Q: The target is large ribosomal subunit protein eL18 from Methanocaldococcus jannaschii: MAKKITATNPRLVKLIEILKQESYKNQAKIWKDIARRLAKPRRRRAEVNLSKINRYTKEGDVVLVPGKVLGAGKLEHKVVVAAFAFSETAKKLIKEAGGEAITIEELIKRNPKGSNVKIMA

The starting antibody Fv has heavy (HC) and light (LC) chains, each numbered sequentially: VH: EVQLVQSGAEVKKPGASVKVSCKASGYEFLDYAIHWVRQAPGQGLEWIGGIIPVSGKTKYRQKFQGRVTMTADTSTSTVYMELSSLRSEDTAVYYCAREKLVFVGRGTIAVFDVWGQGTLVTVSS VL: DVQVTQSPSSLSASVGDRVTITCRSSQSLIDSNGNNALSWYLHKPGKAPQLLIYEASNRASGVPDRFSGSGSGTDFTLTISSLQPEDFATYYCMQNRYSPITFGQGTKVEIK

In silico complex, binder last:
Amino acid sequence: MAKKITATNPRLVKLIEILKQESYKNQAKIWKDIARRLAKPRRRRAEVNLSKINRYTKEGDVVLVPGKVLGAGKLEHKVVVAAFAFSETAKKLIKEAGGEAITIEELIKRNPKGSNVKIMA
Amino acid sequence: EVQLVQSGAEVKKPGASVKVSCKASGYEFLDYAIHWVRQAPGQGLEWIGGIIPVSGKTKYRQKFQGRVTMTADTSTSTVYMELSSLRSEDTAVYYCAREKLVFVGRGTIAVFDVWGQGTLVTVSS
Amino acid sequence: DVQVTQSPSSLSASVGDRVTITCRSSQSLIDSNGNNALSWYLHKPGKAPQLLIYEASNRASGVPDRFSGSGSGTDFTLTISSLQPEDFATYYCMQNRYSPITFGQGTKVEIK
Repeated sequence: MAKKITATNPRLVKLIEILKQESYKNQAKIWKDIARRLAKPRRRRAEVNLSKINRYTKEGDVVLVPGKVLGAGKLEHKVVVAAFAFSETAKKLIKEAGGEAITIEELIKRNPKGSNVKIMA
Repeated sequence: EVQLVQSGAEVKKPGASVKVSCKASGYEFLDYAIHWVRQAPGQGLEWIGGIIPVSGKTKYRQKFQGRVTMTADTSTSTVYMELSSLRSEDTAVYYCAREKLVFVGRGTIAVFDVWGQGTLVTVSS
Repeated sequence: DVQVTQSPSSLSASVGDRVTITCRSSQSLIDSNGNNALSWYLHKPGKAPQLLIYEASNRASGVPDRFSGSGSGTDFTLTISSLQPEDFATYYCMQNRYSPITFGQGTKVEIK
């Protein structure tokens, strides 16, 4: 079994541990699910373009991507997007629509139970 | 620690323009929209418009369209509101306010969580 | 424009009184997620407005629990359970469901 080189990405390792702890602390299975998704090999983690976010969300929605948000397409309304990573283009376009690009750690802080978060993969 | 500090009081004649500044500190300026709200003497609060500093995108209440311009200077973390063709009824205290997206159980809603101290603009002949 | 109308326009009360202010919207303020886009602000002369209540009933950070909000759709209420000296101010409801953003005309709470 290949040794996980995710040890070379200490932020990801720490985030997975935080998610497991917060899932238990807050009785919120969503964080355990996100931890499991992020623990996958990189080729299997989510990569989501803004066009998909634009198509499946409305103003005021909160989106969680267990992976990376890419800047292809456009975003035409205010959404809060949480992800492990964003391209610089994606961050810019989310802000230009009046929304926020935040870390998953920040999402947990603001919404510890993960209620009504749209998971997008 | 989050603060919006506005420029000082102004006295103007009808037909002139006024430019009020709103300097932000204590937070990431490009992450939040800024709105302007005024209160004329004896009146309630009236929304004028808002700006998204990172893009410069604006939205104005229709009654001010054509007379109001909002701009942002990212190097100084400052938003400006300029109101032209002033009339006596434009006499008011002008406030800037930060829009925050607040988490609720079913997504987010926008509120004005931090306000500037206000700028009195007096228009008199 | 969506109108929000407050009642009463003013009231006189003593410290310790229970105060109720109503806000009625000309259209439902429930958004596509089921949230009420209605907030309440406190405003004292010479000071900046202050957020009290968001989404009809949620207290903002640092707001004392004597302030409570209720209602949904078109009818909303702000209640101050036991009025304190610092609560004498003008109170505004604000809707942000529809553009333009609109405020109620205000309710001035004065010392009796």

A: Every structure and binding outcome here is computed, not measured.

Q: What does the first trial, HC D31→Y, do?

A: Predicted affinity falls. In CDR-H1, D31 forms a salt bridge with target K95. Tyrosine lacks the charge for that, and the variant has no reliable pose, so the start remains the baseline.

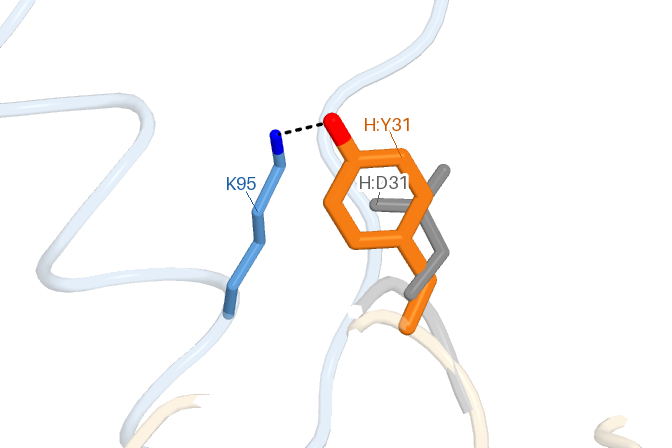
HC D31→Y beside target K95, with the old side chain gray, the new one orange and the target blue. Dashes in these pictures mark polar contacts in a single prediction; the description keeps to bonds found in a majority of the models.

Q: And HC F103→L?

A: It underperforms in silico and is dropped. This CDR-H3 phenylalanine rests against target V62, V80, L107, R110 and N111. With leucine the docking is uncertain, perhaps because a smaller side chain cannot cover so broad a patch.

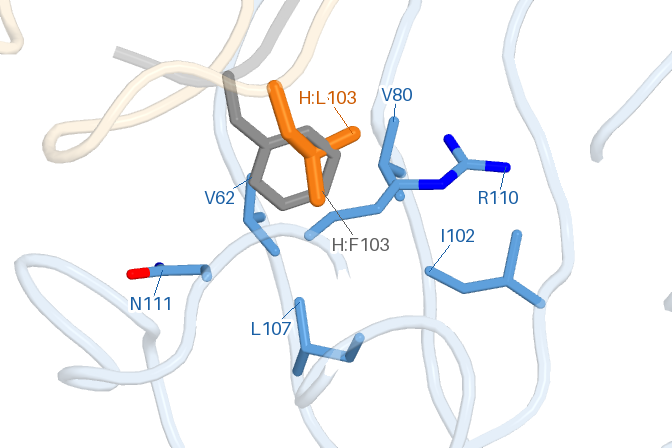
HC F103→L among target V62, V80, L107, R110 and N111.

Q: What about HC I52→T + G107→H + T108→K?

A: Predicted binding is far weaker, so the baseline stands. I52 and G107 only graze the target, but T108 hydrogen-bonds to the backbone of target G60 through both its backbone and side chain. Larger residues may crowd that loop, though without a dependable pose no single swap can be blamed.

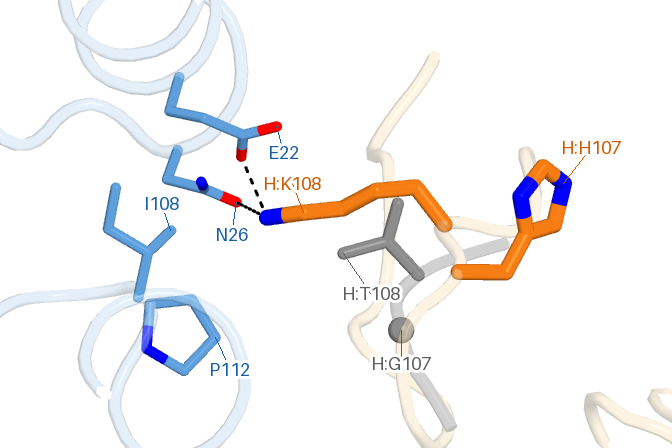
HC T108→K + G107→H near target E22, N26, I108 and P112, with the old binder laid onto the new pose.

Q: How does HC D31→Q fare?

A: It outperforms in silico and becomes the baseline. Glutamine gives up the salt bridge, lies against target K95 and E100, and hydrogen-bonds to the backbone of target G99. A neutral amide can donate that bond and probably suits the acidic E100 better than aspartate does.

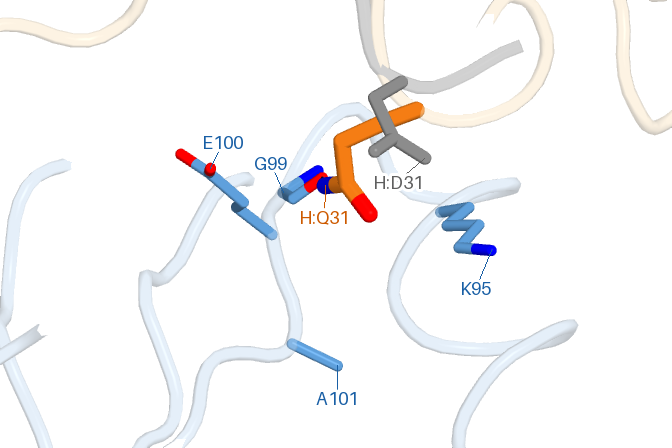
HC D31→Q with target K95, G99 and E100.

Q: What comes of HC L30→E + Q31→W + T108→Q?

A: This is expected to be a far weaker binder and is discarded. L30 only skims target K95, whereas Q31 and T108 both hydrogen-bond to target backbone. Replacing those two may be the cost, but no clear pose emerges to show it.

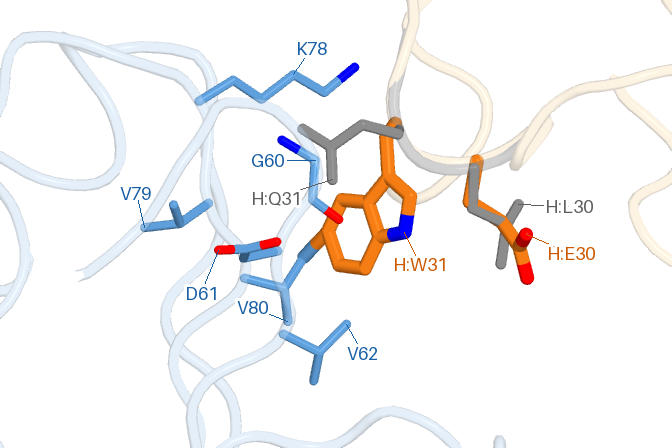
HC Q31→W + L30→E near target G60, D61, K78 and V80, with the old binder laid onto the new pose.

Q: And HC Q31→Y + K100→Q + G105→P?

A: Predicted affinity falls sharply, and none is kept. K100 has no lasting target contact, while G105 makes a backbone hydrogen bond to target N116. Proline could distort that loop, and tyrosine removes the Q31 amide, but the pose is too uncertain to tell what matters.

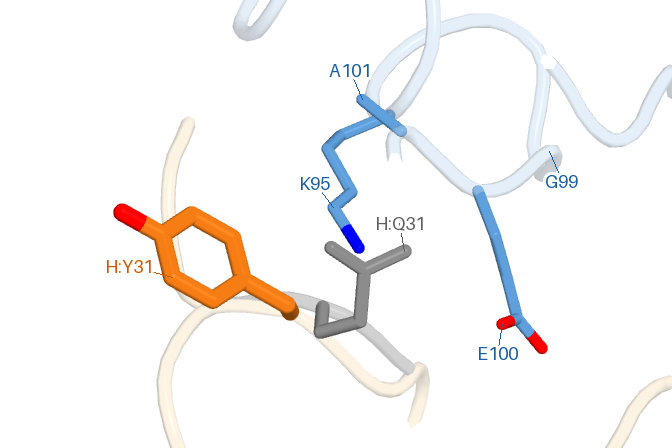
HC Q31→Y with target K95, G99 and E100.

Q: What happens with HC Q31→Y + HC I52→Q + LC S32→D?

A: Predicted binding is weaker, so the baseline holds. Tyrosine keeps contact with target K95 but loses E100 and the bond to G99. HC position 52 goes from packing against target E96 to brushing it, while LC D32 meets target K58 as serine does. HC V54, L101 and F103 also lose some packing, suggesting a generally looser fit.

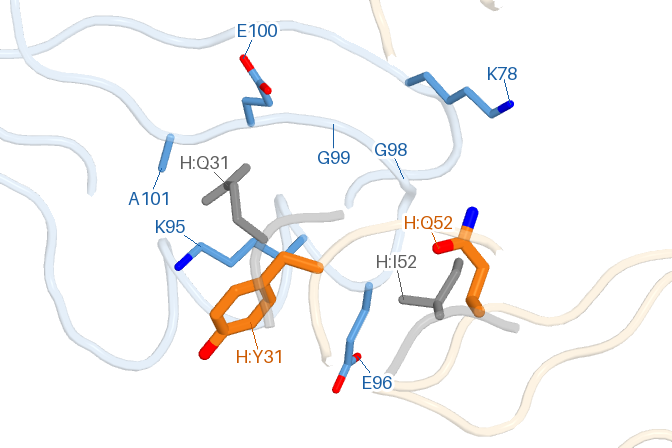
HC Q31→Y + I52→Q with target K95, E96, G99 and E100.

Q: How about HC G105→D + HC T108→V + LC S99→Y?

A: Predicted affinity rises, and all three enter the baseline. D105 keeps the backbone bond to target N116. V108 loses the hydroxyl's bond but retains the backbone pairing with target G60 and packs against G60 and V80. LC Y99 just reaches target K78, where serine has no regular contact. A methyl replacing a hydroxyl plausibly suits the nonpolar V80, though this trial doesn't isolate it.

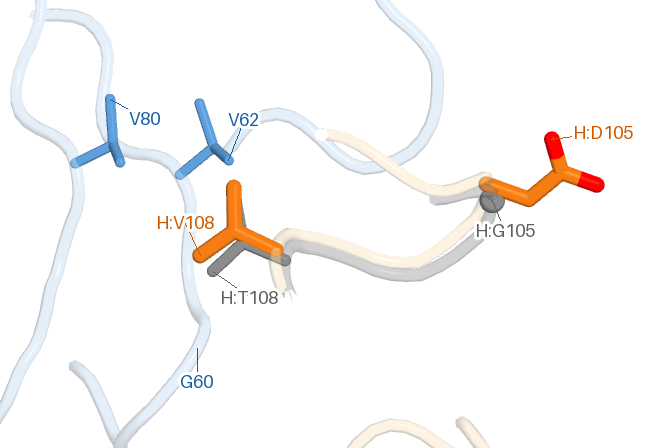
HC T108→V + G105→D with target G60, V62 and V80.

Q: What does LC Y99→Q change?

A: Predicted binding is about the same, so tyrosine stays. The faint touch on target K78 disappears. Elsewhere, HC Q31 gains a hydrogen bond to target E100, while it and HC F103 shed some packing. The tyrosine therefore seems to contribute little.

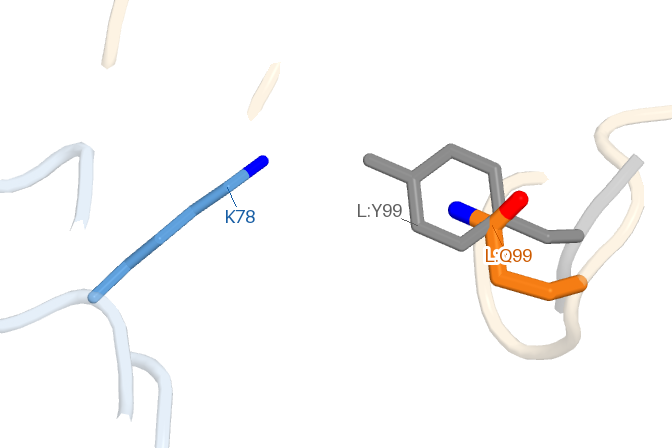
LC Y99→Q beside target K78.

Q: And HC V108→L?

A: It underperforms by a wide margin in silico, so valine stays. Leucine keeps valine's contacts and adds target V62. HC R106 and LC S32 also gain contacts, but LC N33 loses its hydrogen bond to target D61, and HC L101 leaves target G99. Extra bulk may shift the interface, although the contacts don't explain so large a drop.

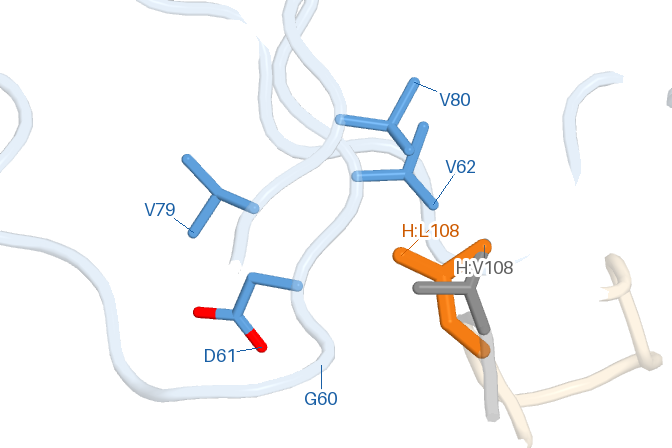
HC V108→L with target G60, D61, V62 and V80.

Q: What about HC A33→I?

A: This is expected to be a slightly stronger binder and is carried forward. Alanine makes no consistent contact, whereas isoleucine lightly touches target K78 and G98, possibly filling a little spare room.

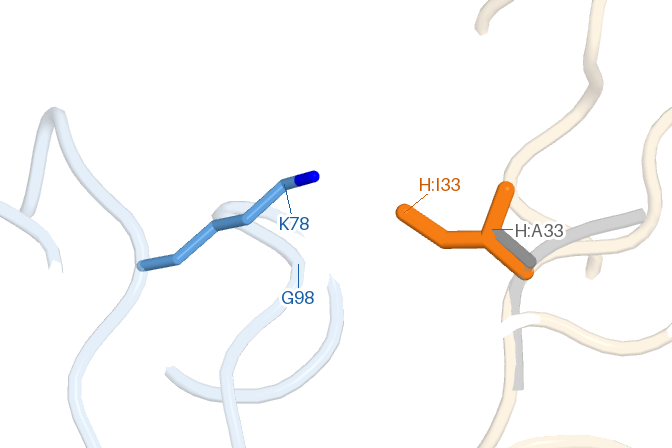
HC A33→I beside target K78 and G98.

Q: How does HC L101→H + HC F103→D + LC N33→E do?

A: Predicted affinity falls steeply, and the set is dropped. In the baseline, L101 lies against target V80 and G99, F103 covers the patch around V62 and L107, and LC N33 hydrogen-bonds to target K58, G60 and D61. The variant has no trustworthy pose. Charge on a nonpolar patch and an acid beside D61 are both plausible causes.

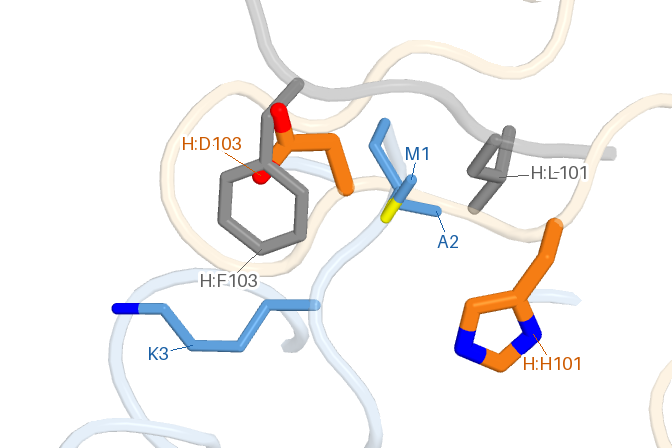
HC F103→D + L101→H near target M1, A2 and K3, with the old binder laid onto the new pose.

Q: And HC L30→Q?

A: Predicted affinity is essentially unchanged, and leucine remains. Either residue only grazes target K95. Some packing by HC Q31, L101 and F103 is lost without evident cost.

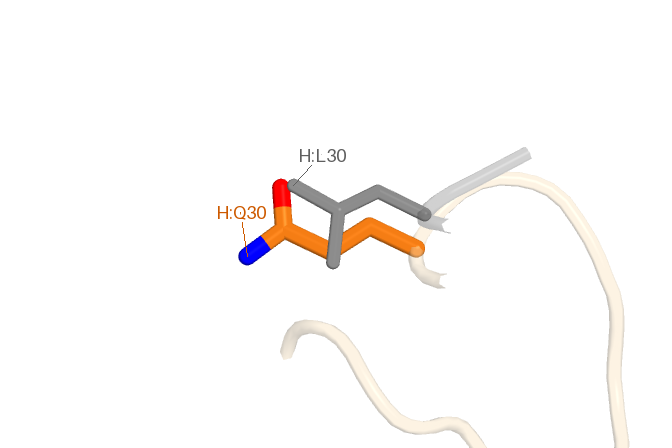
HC L30→Q, with no target residue close enough to draw.

Q: What does HC V108→Q do?

A: Predicted binding is much weaker, so valine is retained. Valine fits against target G60 and V80, while the glutamine variant cannot be placed with confidence. Since leucine also fares poorly, the site appears to prefer a short, beta-branched side chain.

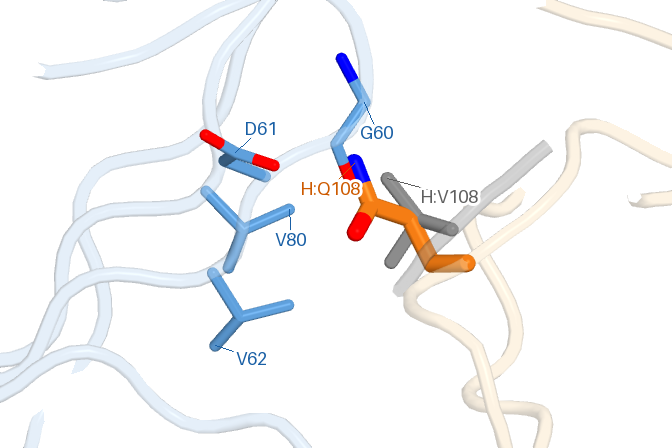
HC V108→Q with target G60, D61, V62 and V80.

Q: What about HC I33→A + HC D105→G + LC S32→D?

A: It underperforms heavily in silico, leaving the baseline in place. Alanine loses the light touch on target K78 and G98, while glycine still bonds to target N116 and LC D32 still meets K58. HC R106 gains packing against N116, but HC E28 loses a salt bridge with target K95, and HC Q31 leaves E100. These shifts don't single out a swap.

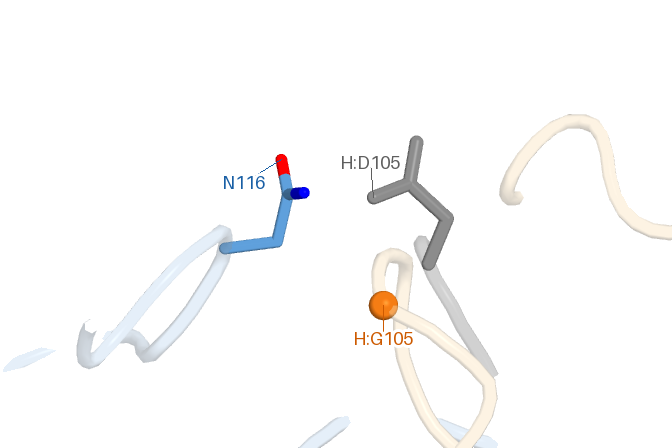
HC D105→G beside target N116.

Q: Which design is best overall?

A: The one carrying HC D31→Q + A33→I + G105→D + T108→V and LC S99→Y, which has a confidently modelled interface and is expected to be a far stronger binder than the start: VH: EVQLVQSGAEVKKPGASVKVSCKASGYEFLQYIIHWVRQAPGQGLEWIGGIIPVSGKTKYRQKFQGRVTMTADTSTSTVYMELSSLRSEDTAVYYCAREKLVFVDRGVIAVFDVWGQGTLVTVSS VL: DVQVTQSPSSLSASVGDRVTITCRSSQSLIDSNGNNALSWYLHKPGKAPQLLIYEASNRASGVPDRFSGSGSGTDFTLTISSLQPEDFATYYCMQNRYYPITFGQGTKVEIK

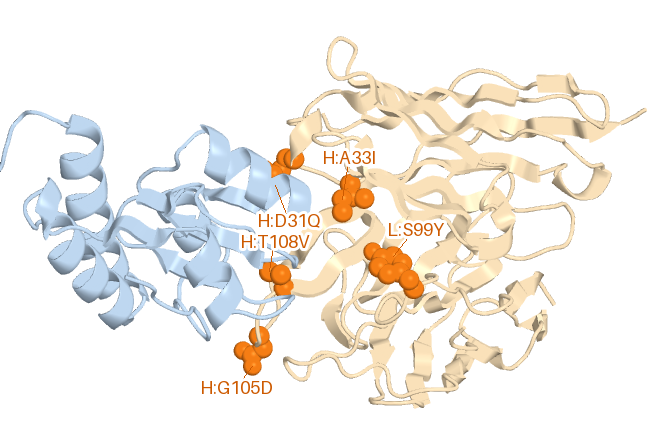
The final complex, target pale blue and binder pale orange, with changed side chains as orange spheres.

Q: What does this target want from a binder?

A: The predictions favor a nonpolar CDR-H3 core over target V62, V80 and L107: leucine at HC 101, phenylalanine at 103 and a compact valine at 108, with backbone bonds from 108 to target G60 and from 105 to N116. Around it, HC 31 does best as glutamine, HC E28 and E99 pair with target K95 and K78, and LC N33 hydrogen-bonds to the target's K58–D61 loop. The predictions argue against longer side chains at HC 108, aromatics at HC 31, and a smaller or charged residue at HC 103, though charge there appears only alongside other swaps.